# Designing an antibody Fv against an Actinomycetota ABM domain-containing protein

The target, an ABM domain-containing protein from Actinomycetota: MAELQVIARHTIAEGKENETLALYPMLAEASRAEPGNVAFEVYQQVGDPRRVMIYERYASRDAFDAHRETPHFKELVLGQIVPRLADRVVESFDVAD

The starting Fv, each chain numbered sequentially: VH: QVQLVQSGAEVKKPGASVKVSCKAFGYNSTDLFIHWVRQAPGQGLEWVGWIELEFGETNYAQKFQGRVTMTRDTSISTAYMELSRLRSDDTAVYYCARSFDDFGRLGIWGQGTMVTVSS VL: DIQMTQSPSSVSASVGDRVTIACRASESLDMHLNWYQQRPGKAPQLLIYAEENLKSGVPSRFSGSGSGTDFTLTINSLQPEDFATYYCQQGESGPLTFGGGTKLEIK

Computed backbone of the complex, before any changes:
């Protein structure tokens, strides 16, 4: 099975930077604990505190599907982070061996 | 950035079907929802349903169950809505709109497609 | 389904006026309340998302407030381009639902 690379790009709503940024460390810790997660790394764009990129790697597409069903995804991503975003773009790529 | 461009106006007779297209330009995202919203002349906005572009999952308003089909072709960044067994009260402008989740924040709208159903 | 009740259905106002539009949800919402502006003959455009956040490019004379079931859109110092129809919309649960609209007309 091919690994899956995921790039999530977030633009945080103006004025929501501090409260939103505080959520990513908890998301990252919980996501890295998932059996199918290979990497979960959160980056902030130099010079723009509203721009966040998440580099994600999963053992398979099924593992990424499972990630989206976790309590931490539903509670942190859908329940807290997404409402505080101006924009969100998620791209996935199959990784060749 | 992202722009949605819809197919042109359609005139149909009762009982026919119509298929409206919605082509996205800009980002190549795999976690998007395309919503379809219609507006009859002089009326408010009525949600028809959504399609999730990565897996093709759909969710339709109960009113349209059995008459609407939403599909997509990710190779050309295009979503489609087909409405069958048309009747005169289906006359409306049909909009596609993008959200980045199923909570329905409709940030980018197509220009609309007028569908007229007349005998 | 969550019902969205919008009032008033129409408002007549002059340039420079302050206008307030109300929106009530039949069930409590948690941040999934949005406002749209629709100018005559045009598609709706997102104005305010997640109750109070202005979409990029929206003038600061627009503001959103409220929580739970009661929400308000306020336009300070009305401009000619603001004469349009405004819709609230919930995305919290079930099918998306819109308020009936408030048509803002020049006096």
């Amino acid at each position: 099975m091919a690994e899956l690379q995921v790039i999530a790009r977030h633009t945080i709503a103006e004025g929501k930077e501090n409260e939103t940024l505080a959520l990513y460390p908890m998301l990252a810790e919980a996501s890295r604990a998932e059996p199918g997660n290979v990497a979960f790394e959160v980056y902030q764009q130099v010079g723009d505190p509203r721009r966040v990129m998440i580099y994600e790697r999963y053992a398979s597409r099924d593992a990424f599907d499972a990630h989206r069903e976790t309590p931490h995804f539903k509670e942190l991503v859908l329940g807290q982070i997404v409402p505080r975003l101006a924009d969100r773009v998620v791209e996935s790529f199959d990784v060749a061996d | 950035q992202v722009q949605l461009v819809q197919s042109g106006a359609e005139v149909k007779k009762p009982g026919a079907s119509v298929k409206v297209s919605c082509k996205a330009f800009g980002y190549n995202s795999t976690d998007l929802f395309i919503h379809w919203v219609r507006q009859a002349p002089g009326q408010g906005l009525e949600w028809v349903g959504w399609i999730e572009l990565e897996f093709g999952e759909t969710n339709y308003a109960q009113k349209f169950q059995g008459r609407v089909t939403m599909t997509r072709d990710t190779s050309i960044s295009t979503a489609y809505m087909e409405l069958s067994r048309l009747r005169s009260d289906d006359t409306a402008v049909y909009y596609c709109a993008r959200s980045f989740d199923d909570f329905g924040r409709l940030g980018i709208w197509g220009q609309g497609t007028m569908v007229t159903v007349s005998s | 389904d969550i019902q969205m009740t919008q009032s008033p259905s129409s408002v007549s106002a002059s340039v420079g006026d302050r206008v307030t539009i109300a929106c009530r949800a039949s069930e409590s919402l948690d941040m999934h309340l949005n406002w749209y502006q629709q100018r005559p003959g045009k598609a709706p455009q997102l104005l305010i998302y997640a109750e109070e956040n202005l979409k990029s490019g929206v003038p600061s004379r627009f503001s959103g407030s409220g929580s739970g079931t009661d929400f308000t859109l306020t336009i300070n110092s009305l401009q000619p381009e603001d004469f349009a129809t405004y819709y609230c919309q919930q995305g919290e649960s079930g099918p998306l639902t819109f308020g009936g609209g408030t048509k803002l007309e020049i006096k």

All structures and binding effects here are computed predictions rather than measurements.

## 1. What does heavy N28→R/F100→W/F103→R do?

It far outperforms the start in silico and becomes the current lead. Heavy W100 keeps the phenylalanine's contacts with target V82, D87 and R88 and adds a hydrogen bond to the R88 backbone, plausibly through its indole NH. Heavy R103 gives up packing against target L78, which heavy D101 takes over, while heavy R28, like the asparagine, only grazes the target. No single replacement can be credited from this comparison.

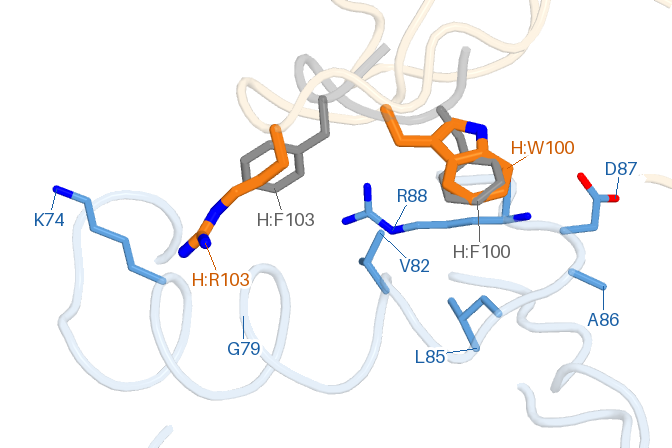
Heavy F100→W/F103→R near target G79, V82 and R88, with old side chains gray, new ones orange and target residues blue. In every panel, a dashed line is a polar contact in that particular model; the text counts only contacts that most of the models share.

## 2. How does heavy D31→P/F55→S fare?

This candidate underperforms the current lead in silico. Proline removes the salt bridges from heavy D31 to target R68 and R88, and serine loses the packing of heavy F55 against target D65 and R68. Either loss could be responsible.

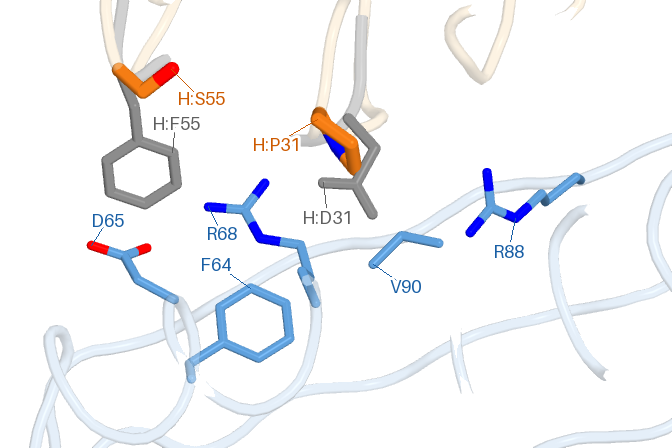
Heavy D31→P/F55→S beside target D65, R68 and R88.

## 3. What follows from heavy E52→I with light Y49→V/E52→A?

In silico, it underperforms by a wide margin, and no reliable complex is predicted. In the lead, heavy E52 pairs with target R68, light E52 pairs with target K16, and light Y49 rests against target A13, L85 and A86. The aliphatic replacements offer neither the charges nor the broad ring.

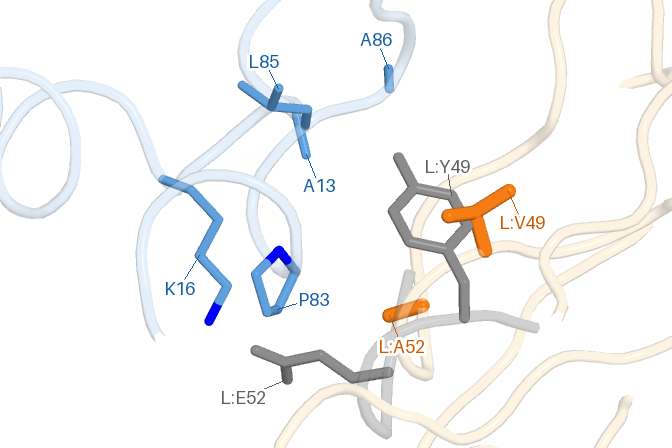
Light Y49→V/E52→A near target A13, K16, L85 and A86.

## 4. What about heavy R105→Q with light M31→Q/Y49→V?

It greatly underperforms in silico, with its placement uncertain. In the lead, heavy R105 in CDR-H3 hydrogen-bonds to the backbone of target V82, P83 and L85, a network that shorter, neutral glutamine probably cannot reproduce. The light replacements also alter side chains lying against target P83 through A86, so the cause may be shared.

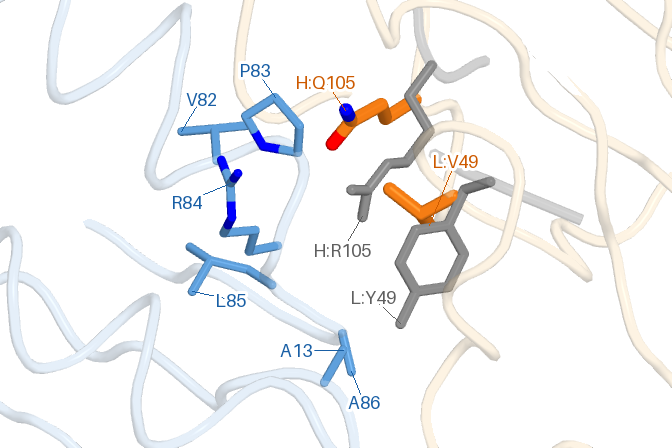
Heavy R105→Q and light Y49→V around target V82, P83 and L85.

## 5. How does heavy F55→S/E57→K compare?

It outperforms in silico and becomes the current lead. Heavy E57 in CDR-H2 sat near target E69, and lysine, though barely in contact, presumably relieves that repulsion. The gain comes despite losing heavy F55's packing and heavy D31's salt bridge to target R68. Since serine is tolerated here, proline looks the likelier problem in candidate 2.

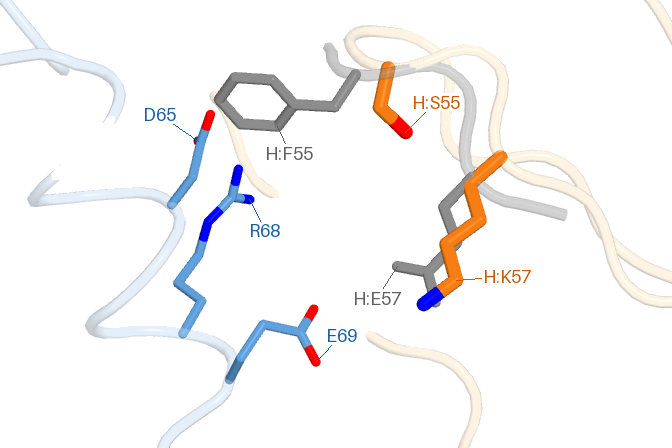
Heavy F55→S/E57→K beside target D65, R68 and E69.

## 6. What happens with heavy W100→F and light M31→I/N53→T?

The combination underperforms in silico. Heavy F100 still meets target V82, D87 and R88, but its ring cannot donate a hydrogen bond to the R88 backbone. Light I31 preserves contact with target P83 and R84, and light T53 stays peripheral. Elsewhere, heavy R105 and light A50 lose contacts with target P83.

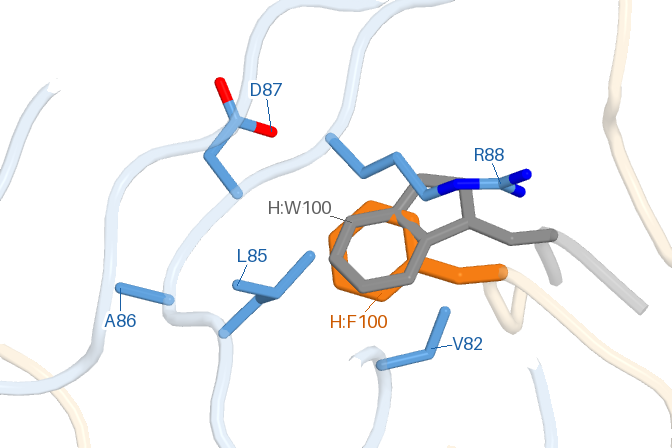
Heavy W100→F among target V82, D87 and R88.

## 7. What is the effect of light H32→M/N53→W?

This candidate heavily underperforms in silico and yields no dependable binding geometry. In the lead, light H32 hydrogen-bonds to the target L78 backbone and lies against G79 and P83. Methionine lacks that donor, while tryptophan may crowd target A13 and K16, which light N53 only brushes.

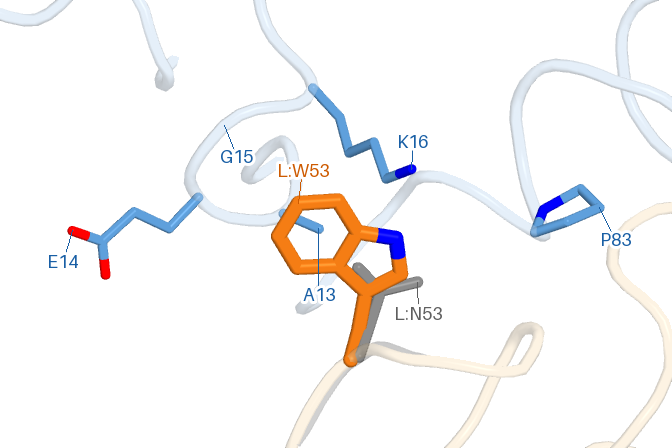
Light N53→W, laid onto the earlier design's pose, near target A13, K16 and P83.

## 8. How does heavy D101→N with light Y49→M do?

In silico, it falls far short, underperforming the current lead with no trustworthy pose. The lead's heavy D101 contacts target L78, and its light Y49, a framework residue, covers target A13, L85 and A86. Flexible methionine may substitute poorly for a flat ring, although neither replacement is tested alone.

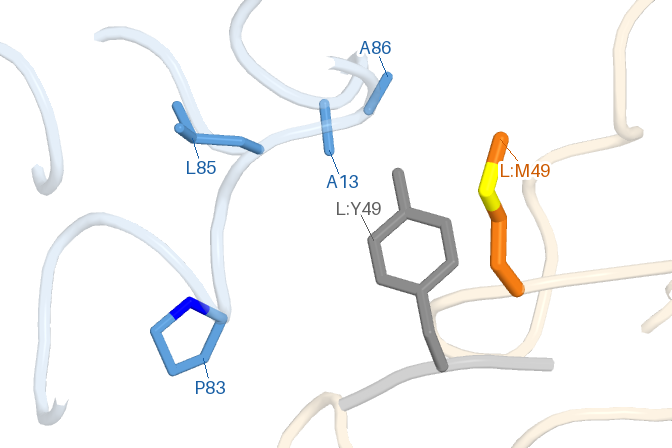
Light Y49→M beside target A13, L85 and A86.

## 9. What does light M31→I/N53→T do by itself?

It roughly matches the current lead in silico and is not kept. Light I31 covers target P83 and R84 as methionine does, and light T53 remains at the rim. Candidate 6 differs only by heavy W100→F, so its setback points to the loss of tryptophan.

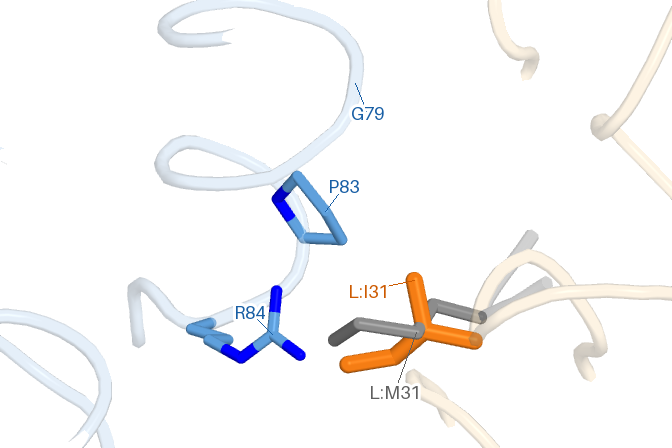
Light M31→I next to target G79, P83 and R84.

## 10. What comes of heavy E52→R with light M31→L?

The pair outperforms in silico and is carried forward. Heavy R52 trades a salt bridge with target R68 for a like-charge approach, while heavy D31 regains its own bridge to that arginine. Light L31 retains target P83 but loses R84 in this model. These mixed contacts do not readily explain the gain.

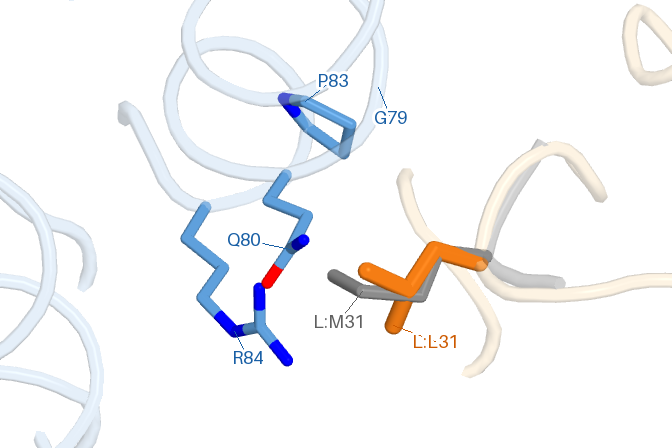
Light M31→L near target Q80, P83 and R84.

## 11. Where does heavy D101→V with light E92→Y stand?

Outperforming in silico, it becomes the current lead. Heavy V101 meets target L78 as aspartate did, and a nonpolar side chain plausibly suits that leucine better. Light position 92 makes no lasting contact before or after. Heavy T30 gains hydrogen bonds to target S92, while heavy W100 gains packing against target L85 and loses its bond to the R88 backbone.

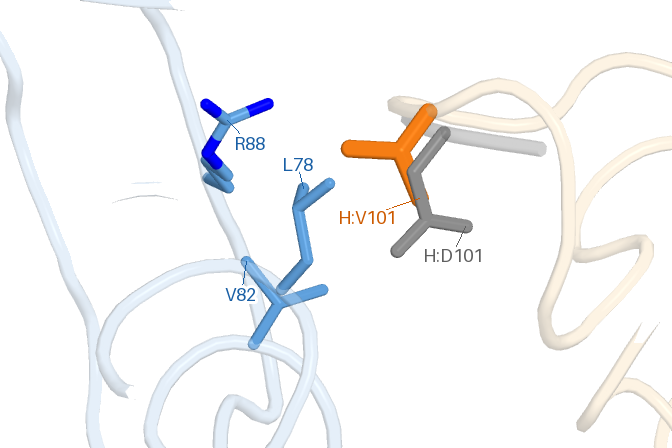
Heavy D101→V beside target L78, V82 and R88.

## 12. What about heavy R28→W with light Y49→I?

It underperforms sharply in silico, and its docking is unresolved. Heavy R28 in the lead now lies against target V89 and forms a salt bridge with E91, which tryptophan cannot do. Light I49 removes the ring facing target A13, L85 and A86. Either change could matter.

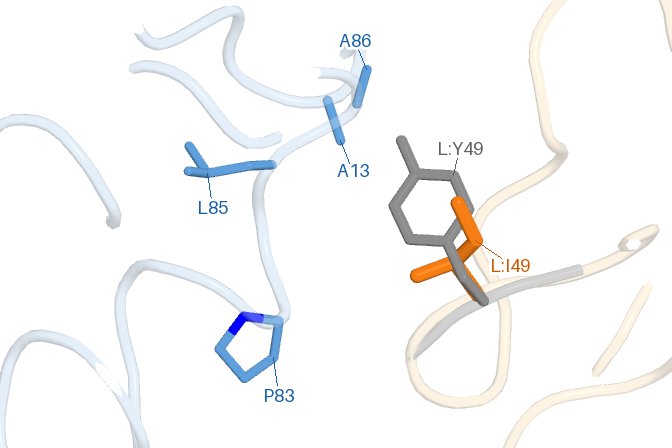
Light Y49→I, laid onto the earlier design's pose, near target A13, L85 and A86.

## 13. How does heavy T30→W/R103→V turn out?

By a large margin, it underperforms in silico. Heavy W30 reaches target F64 and R68 but loses threonine's hydrogen bonds to the V90 and S92 backbone, suggesting that its bulk pries CDR-H1 off the target strand. Heavy V103 loses only a faint touch on target L78, and heavy W100 loses packing against target L85 and A86.

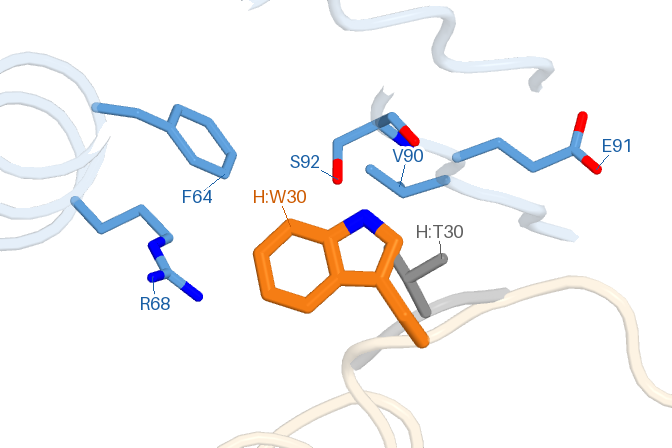
Heavy T30→W among target F64, R68, V90 and S92.

## 14. What does light H32→L/E52→Y change?

The candidate far underperforms in silico, leaving no reliable interface to inspect. In the lead, light H32 rests on target P83 and light E52 forms a salt bridge with target K16. Losing the ring, the charge pair or both may account for the result.

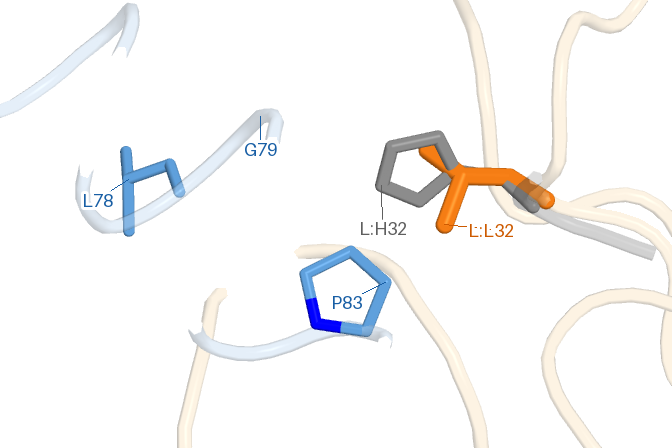
Light H32→L, laid onto the earlier design's pose, near target L78, G79 and P83.

## 15. How does heavy L53→F with light N53→T compare?

It performs about level with the current lead in silico and is not adopted. Heavy position 53 has no stable target contact with either side chain. Light T53 only skims target A13, where asparagine packed. A few other contacts loosen, including light A50 against target P83, at no evident cost.

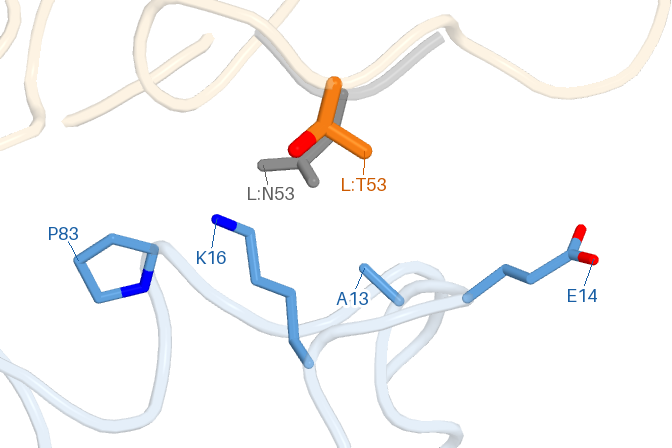
Light N53→T beside target A13, E14 and K16.

## Which design comes out ahead?

Candidate 11 is the best, far outperforming the start in silico with a confidently predicted interface. It carries heavy N28→R/E52→R/F55→S/E57→K/F100→W/D101→V/F103→R and light M31→L/E92→Y.

Its sequence: VH: QVQLVQSGAEVKKPGASVKVSCKAFGYRSTDLFIHWVRQAPGQGLEWVGWIRLESGKTNYAQKFQGRVTMTRDTSISTAYMELSRLRSDDTAVYYCARSWVDRGRLGIWGQGTMVTVSS VL: DIQMTQSPSSVSASVGDRVTIACRASESLDLHLNWYQQRPGKAPQLLIYAEENLKSGVPSRFSGSGSGTDFTLTINSLQPEDFATYYCQQGYSGPLTFGGGTKLEIK

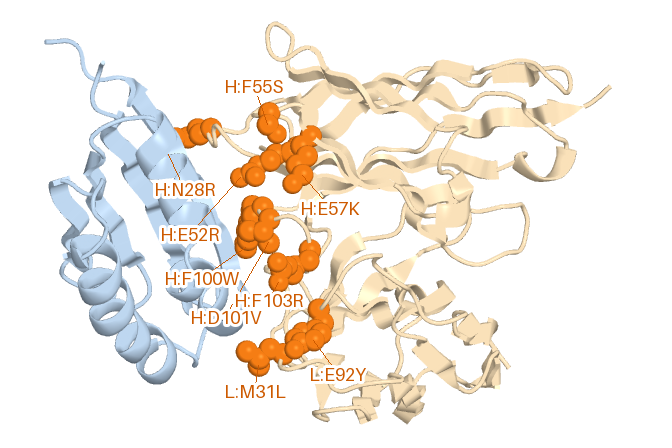
The final complex, with the target pale blue, the binder pale orange and side chains that differ from the start as orange spheres.

## What does this target want from a binder?

The predictions favor covering target V82 through S92 with both packing and backbone hydrogen bonds. Tryptophan at heavy 100 has the clearest support, perhaps for its larger surface, since its hydrogen bond does not persist. The favored design also has arginine at heavy 105 to bond to the target backbone, compact threonine at heavy 30 against the strand, and aliphatic residues at heavy 101 and light 31 facing target L78 and P83.

Around this core, the predictions favor acids at heavy 31 and 54 near target R68 and at light 52 near target K16, with basic residues at heavy 28 and 57 near target E91 and E69. Charge matching is only a guide, as heavy R52 beside target R68 shows.

They disfavor proline at heavy 31, bulk at heavy 30, and replacing light Y49, H32 or E52. Every candidate altering one of those light residues loses a reliable pose, though always alongside other replacements, so their individual importance remains an inference.